# Side chains at a helical interface: a minibinder for an ESX-1 secretion-associated protein

The starting design is a 92-residue minibinder with two helices, lying along a largely helical ESX-1 secretion-associated protein from Actinophytocola sp.

Target: MSPNLGVEIQSLREDAKVWDQAASDIAEPKRAVSGLTVNGGQDVTGMGERMGVDQTYERARRKVEELLGQGQEYLGVLADTLIAVANDYQAREQGSERGFRALDGELEGN

Starting binder: LLENFRELADYFYFFVRIARELSERYKKVRKIMERREKEDDDKEEKEELQEKLDLIDENYNEIMDDYDGGKDFLKDEQKLLDEFMKKKKKKK

Folding the sequences together gives this model.
């Protein structure tokens, strides 16, 4: 049994929703990471940085925030691009087949 | 401070879980797009679809590189923090 294009288009749209939801879900963790500064960031020391613990933690916090932001951006691009692909496939199917088998696709219970 | 770092790592593990889900779905996506491109006789459409596939590949690879690099980076930072905290603990 071979998959048809209609099933594959739906699979692509489902995956795009997963990736888009993932990008949206990153916003809360990213915001929380931004707030996880040591003593509010400005209150770490009054004499500049002197403790390796504080420097190591802040470096890690900034890195995680950066990675979450990059991931959010990349996931957004992935989702948008996949939707564009699904739309292109759907437009080509409709233009080429003009509903030849549209009823059969709906009857299969997609 | 160690609790803050643990919470930070937990937020990164959220990203890790996303990356694992992405990997499986990416494989499926590539299979579909590669099969469709092979069946496509329209030269302009194949070129447009290839540009979109390249964009998908590029962003996926960036995520996976960030995942791998971030994992290693946080592991190293955790070791440093543990060593500092172990020293502090021994002074008690």
């Amino acid at each position: 049994m071979s998959p048809n294009l209609g099933v594959e288009i739906q699979s692509l749209r489902e995956d795009a929703k997963v990736w888009d939801q993932a990008a949206s879900d990153i916003a809360e963790p990213k915001r929380a990471v931004s707030g996880l500064t040591v003593n509010g960031g400005q209150d770490v020391t009054g004499m500049g940085e002197r403790m390796g613990v504080d420097q190591t933690y802040e470096r890690a916090r900034r890195k995680v925030e950066e990675l979450l932001g990059q991931g959010q951006e990349y996931l957004g691009v992935l989702a948008d691009t996949l939707i564009a692909v699904a739309n292109d496939y759907q437009a080509r199917e409709q233009g080429s087949e003009r509903g030849f088998r549209a009823l059969d696709g709906e009857l299969e219970g997609n | 401070l160690l609790e803050n770092f643990r919470e930070l790592a937990d937020y990164f593990y959220f990203f890790v879980r996303i990356a694992r889900e992405l990997s499986e779905r990416y494989k499926k996506v590539r299979k579909i797009m590669e099969r469709r491109e092979k069946e496509d006789d329209d030269k302009e459409e194949k070129e447009e679809l290839q540009e979109k596939l390249d964009l998908i590949d590029e962003n996926y690879n960036e995520i996976m590189d960030d995942y791998d690099g971030g994992k290693d980076f946080l592991k190293d930072e955790q070791k440093l923090l543990d060593e500092f905290m172990k020293k502090k603990k021994k002074k008690k």

Binder helix 1 lays aromatic and aliphatic side chains along a strip running from target Y57 and V64 to W19 and L12. Helix 2 returns alongside it, from target R92 past Y74 to V53. All structures and binding outcomes here are computed predictions, not measurements.

Each design adds substitutions to the template, the best binder so far. Substituted positions belong to the binder; target residues are labelled as such.

## F14H/R25E/G70H

F14 rests on target D25, I26 and P29, R25 forms a salt bridge with target D15, and G70 grazes target L67. The predicted outcome is a loss of binding. H70 reaches target K63 and L67, but H14 loses its hold and E25 puts negative charge beside target D15, a plausible source of repulsion.

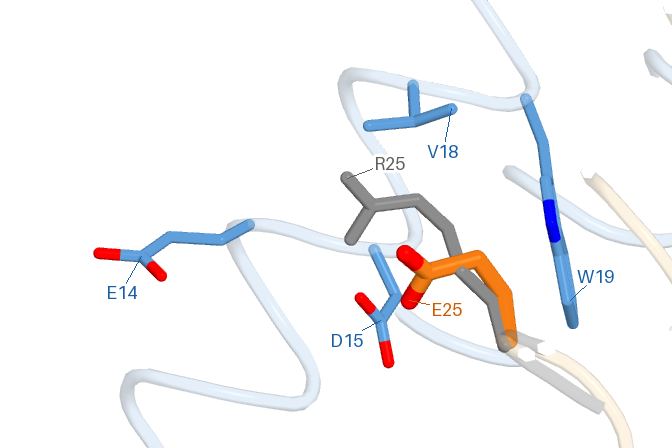
R25E near target D15, V18 and W19, with the old side chain gray, the new one orange and target residues blue. Each close-up shows one of several predicted models, with close polar atoms joined by dashes; the text counts only contacts that most of the models share.

## N4K/Y26L

N4 lies against target Y57, and Y26 brushes target W19. Modelled binding deteriorates. K4 adds a hydrogen bond to the backbone of target T37 and L26 settles against target W19, so the contacts do not explain the loss.

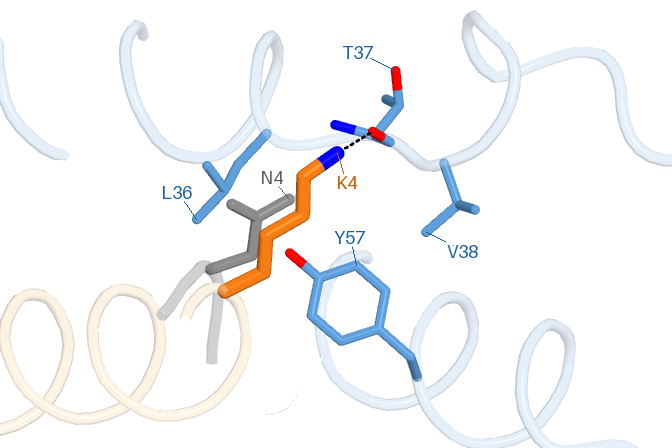
N4K near target L36, T37, V38 and Y57.

## M33K/E62D/D66E

M33 touches target V85, E62 target Y74, and D66 target L67. Predicted affinity falls steeply. The swapped acids keep their partners, but K33 disengages, and binder V29 loses target L12, D15 and L82. A charge may be poorly suited to the nonpolar surface around target V85.

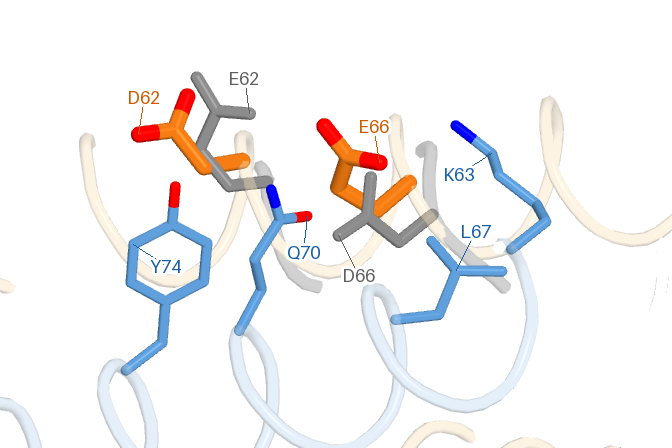
D66E and E62D near target K63, L67, Q70 and Y74.

## K52I/K88E

K52 lies along target T81, A84 and V85 and pairs with target D88; K88 has no stable partner. The computed result is a loss relative to the template. E88 skims target E49 and V53, while I52 retains only target V85. Isoleucine probably misses both lysine's reach and its charge.

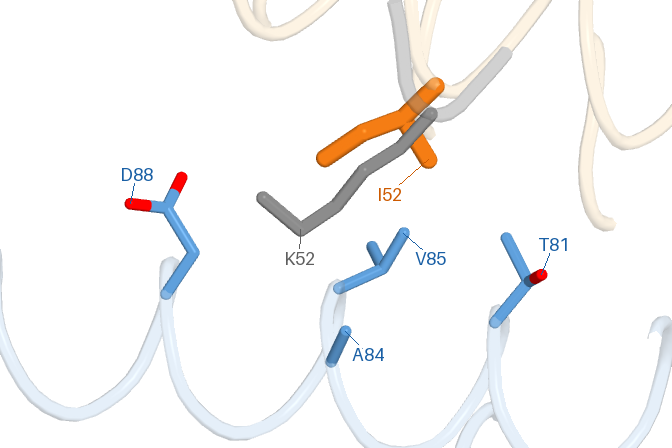
K52I near target T81, A84, V85 and D88.

## L49Q/E77D

L49 meets target Y89, while E77 touches target T56 and A60 and pairs with target R59. The calculations indicate no real effect on complex formation. Q49 keeps target Y89 and adds R92, and the shorter D77 preserves the salt bridge, which may explain the tolerance.

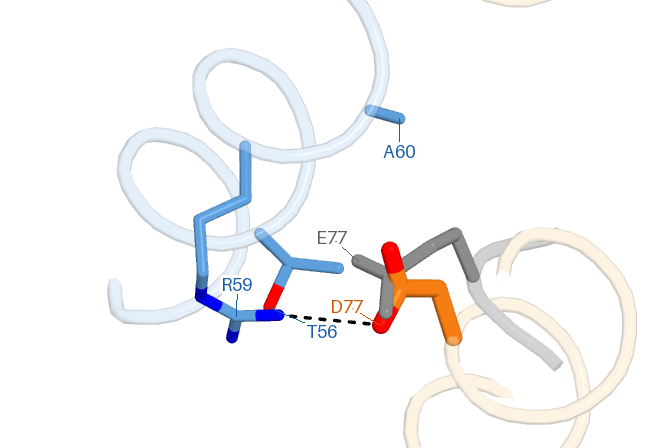
E77D near target T56, R59 and A60.

## Y11A/F12Q/F73L

Y11 covers target P29, A32, V33 and L36; F12 covers target V64 and L67; F73 covers target R59, A60 and K63. The outcome is a predicted loss of binding. A11 only skims the surface, Q12 loses target L67, and L73 loses target R59. Removing these rings probably leaves nonpolar surface less well buried.

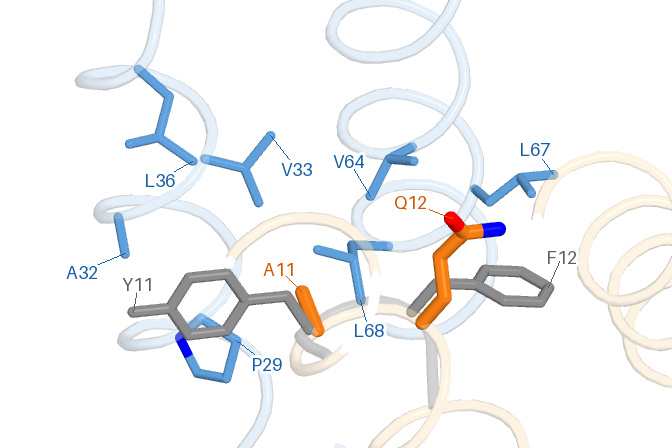
Y11A and F12Q near target P29, V33, L36, V64 and L67.

## L22F/K52R

L22 sits among target W19, L75 and L78, and K52 pairs with target D88. Binding is predicted to deteriorate. F22 trades target L78 for V18 and A22. R52 keeps the salt bridge and hydrogen-bonds to the backbone of target A84, but leaves T81. Either larger side chain could be an awkward fit.

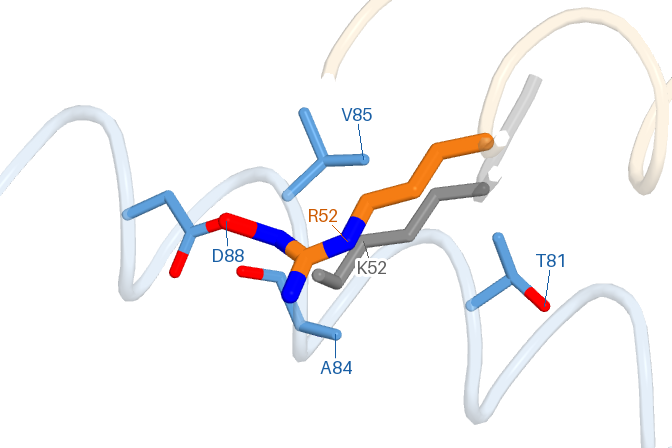
K52R near target T81, A84, V85 and D88.

## L8I/E62Q/F73K

L8 nestles among target V33, A60, R61 and V64; E62 touches target Y74; F73 spans target R59, A60 and K63. Expected affinity stays level. I8 exchanges target V33 and A60 for Y57, Q62 hydrogen-bonds to target Y74, and K73 brings positive charge near target R59. Gains and losses may cancel.

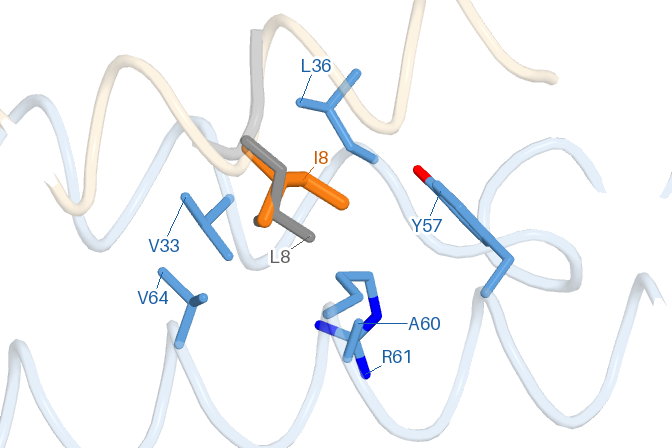
L8I near target V33, Y57, A60, R61 and V64.

## N4D/F14L/R36L

N4 touches target Y57, F14 target D25, I26 and P29, and R36 target L5 and Y89. Predicted binding is at parity with the template. D4 keeps target Y57, L14 keeps P29, and L36 keeps Y89. Apparently neither the ring at 14 nor the charge at 36 is essential.

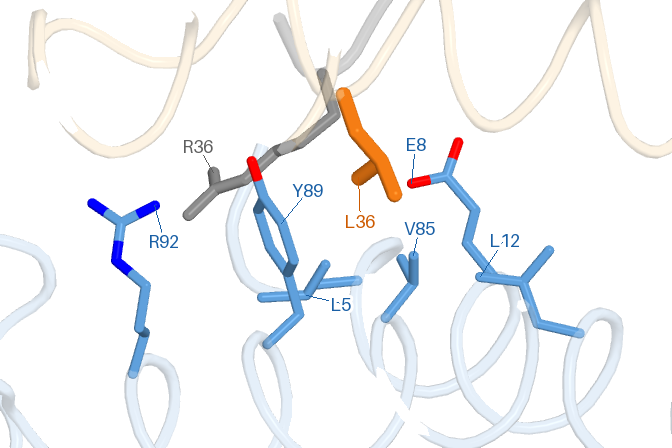
R36L near target L5, E8, V85 and Y89.

## N4K/E77M/F84Y

N4 touches target Y57, E77 pairs with target R59, and F84 rests on target G52 and V53. The calculations favor complex formation, and this design becomes the template.

K4 hydrogen-bonds to the backbone of target T37 and now forms a salt bridge with target D43. M77 gives up its predecessor's salt bridge and lies against target T56 and Y57. Y84 hydrogen-bonds to the backbone of target T45 and reaches target M47, G48 and M51. Its hydroxyl may anchor the ring there, but the credit is shared, especially as N4K also appeared in a design predicted to bind worse.

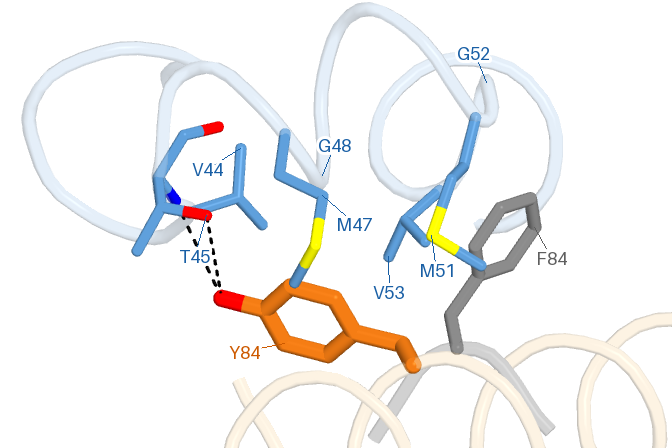
F84Y near target T45, M47, G48, M51 and V53.

## F14Y/N59I

F14 lies on target D25, I26 and P29, and N59 on target Y74, V77 and L78. The model shows no real change in binding. Y14 touches target P29 and L68, while I59 keeps the same partners. Extra hydrophobicity at 59 seems to offer little in this combination.

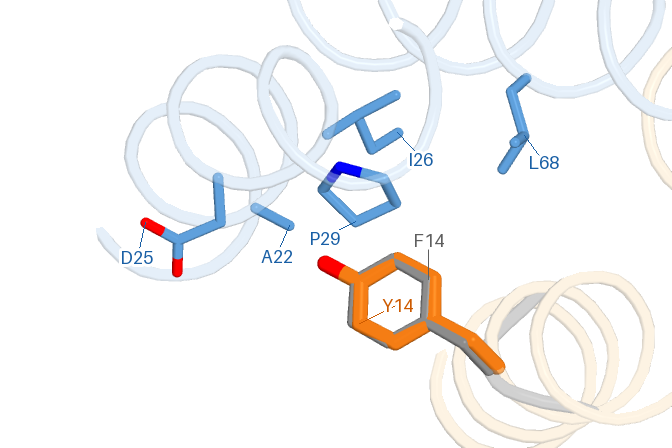
F14Y near target D25, I26, P29 and L68.

## L8M/E48D/L80M

L8 contacts target V33, Y57, A60, R61 and V64, and L80 contacts target M51, V53 and T56; E48 has no lasting partner. Computed binding deteriorates. M8 loses target V33, M80 retains only target V53, and D48 sits near the like-charged target D88. Looser packing and repulsion may both contribute.

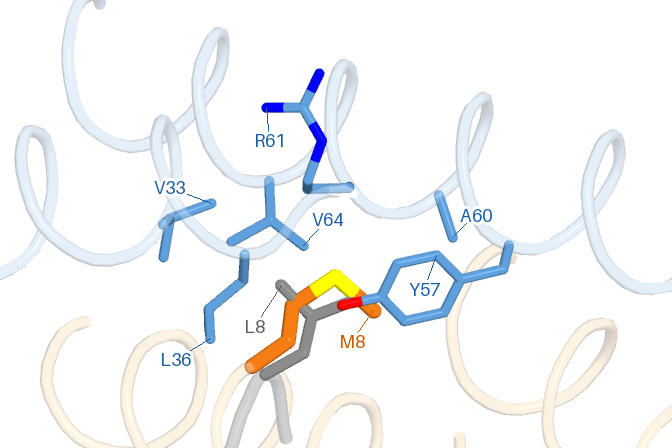
L8M near target V33, Y57, A60, R61 and V64.

## E39D/E62D/Y84F

E39 grazes target M1, E62 touches target Y74, and Y84 hydrogen-bonds to the backbone of target T45. Predicted affinity falls. D39 is disengaged, D62 keeps its partner, and F84 retains only target V53. The salt bridge from binder K4 also disappears. This supports a role for the hydroxyl, although E62D has now accompanied two losses.

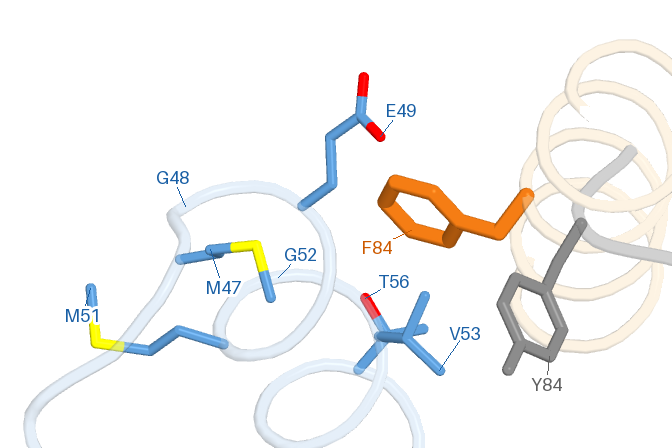
Y84F near target M47, G48, M51 and V53.

## L1I/R36M/E45Y

L1 touches target V38, V44 and Y57, R36 touches target L5 and Y89, and E45 pairs with target R92. The predicted result is a gain, and this design becomes the template.

I1 keeps the same partners, while M36 adds target I9 and V85. Y45 lies against target R92, which now pairs with binder D42. Methionine may fill the nonpolar patch more fully than arginine or leucine, though its contribution is not isolated.

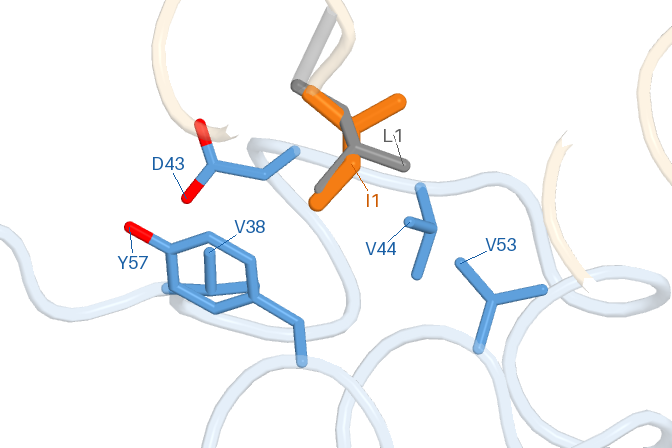
L1I near target V38, V44, V53 and Y57.

## Y11F/L22F

Y11 covers target P29, A32 and V33, and L22 meets target W19, L75 and L78. The calculations disfavor complex formation. Both phenylalanines keep those partners, so the contacts offer little explanation. L22F has now featured in two losses, hinting that a ring is too bulky there.

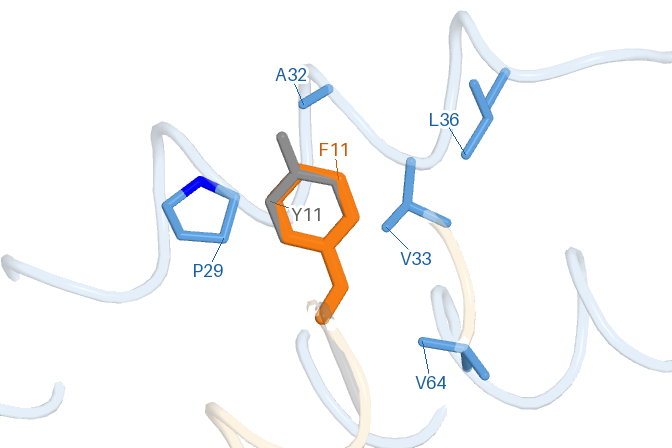
Y11F near target P29, A32 and V33.

## F15Q/K52R/L74Y

F15 rests on target L68, K52 pairs with target D88, and L74 brushes target A60 and V64. The modelled outcome is a loss of binding. Q15 shifts to target L67 and hydrogen-bonds to its backbone, R52 keeps the salt bridge, and Y74 disengages. A polar amide may be a poor replacement for a ring among leucines, though K52R is again a suspect.

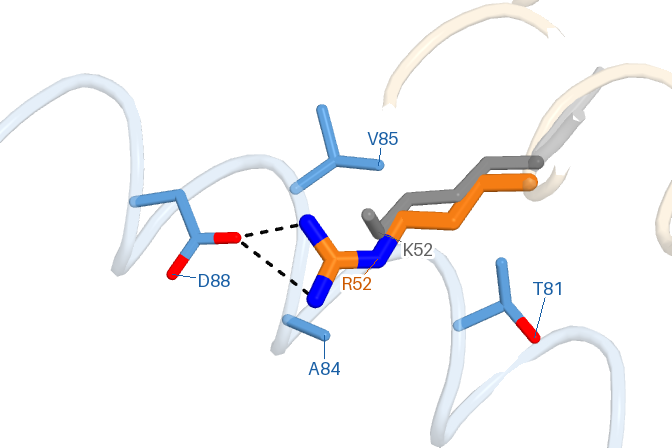
K52R near target T81, A84, V85 and D88.

## L22T/Y67I

L22 contacts target W19, L75 and L78, whereas Y67 has no persistent contact. Predicted binding improves, and this design becomes the template.

T22 touches only target W19, and I67 stays off the interface. Elsewhere, binder F12 gains target V64, and binder F15 gains target I26 and G71. A smaller residue at 22 may let helix 1 settle more closely, consistent with the L22F results, but Y67I could also act indirectly.

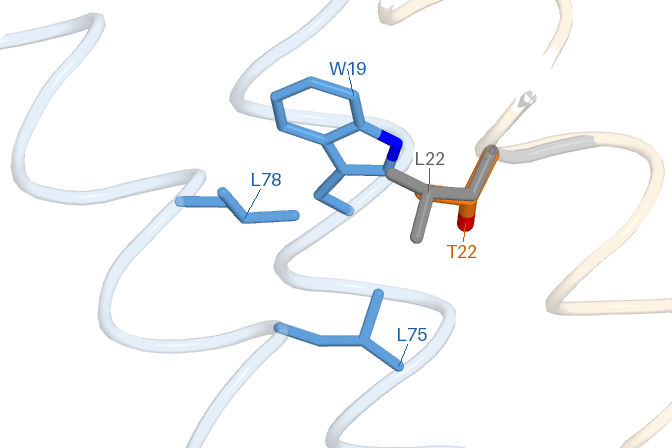
L22T near target W19, L75 and L78.

## K4A/V29M/L55Q

K4 bonds to target D43 and the backbone of target T37, V29 touches target L12, D15 and L82, and L55 touches target V77. Expected affinity falls. A4 keeps only target Y57, M29 loses target D15, and Q55 disengages. Lost polar bonds and lost packing are both plausible causes.

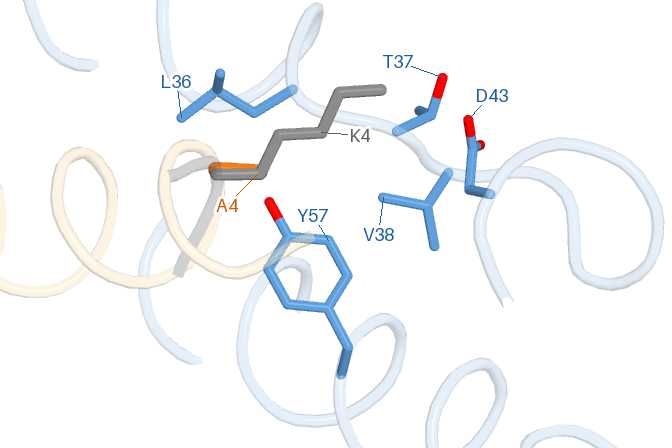
K4A near target L36, T37, D43 and Y57.

## What this target wants from a binder

The best design carries L1I/N4K/L22T/R36M/E45Y/Y67I/E77M/F84Y. It is predicted to bind far better than the start, with a confidently modelled interface.

Final binder: ILEKFRELADYFYFFVRIARETSERYKKVRKIMERMEKEDDDKEYKEELQEKLDLIDENYNEIMDDIDGGKDFLKDMQKLLDEYMKKKKKKK

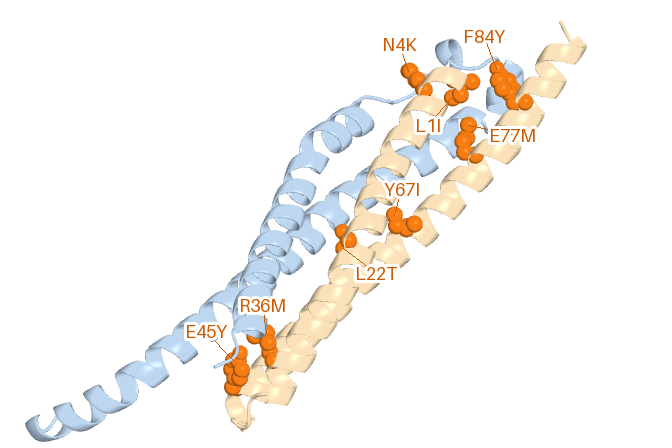
The final complex, with the target pale blue, the binder pale orange and side chains that differ from the start as orange spheres.

Because substitutions always came in groups, preferences at single positions remain inferences. The predictions favor a nonpolar face built from binder L8, Y11, F12, F15 and I18, covering the strip through target I26, V33, V64 and L68. They favor a small residue at 22 beside target W19, and methionines at 33 and 36 around target V85 and at 77 beside target Y57.

Around that face, they favor polar groups with definite partners: binder K4 with target D43 and T37, R25 with target D15, K52 with target D88, and the Y84 hydroxyl with target T45. Binder positions 14, 49 and 59 appear more forgiving.

The predictions argue against acids beside target D15 or D88, lysine at 33, phenylalanine at 22, aspartate at 62, replacing K52, and removing the rings at 11, 12 and 15.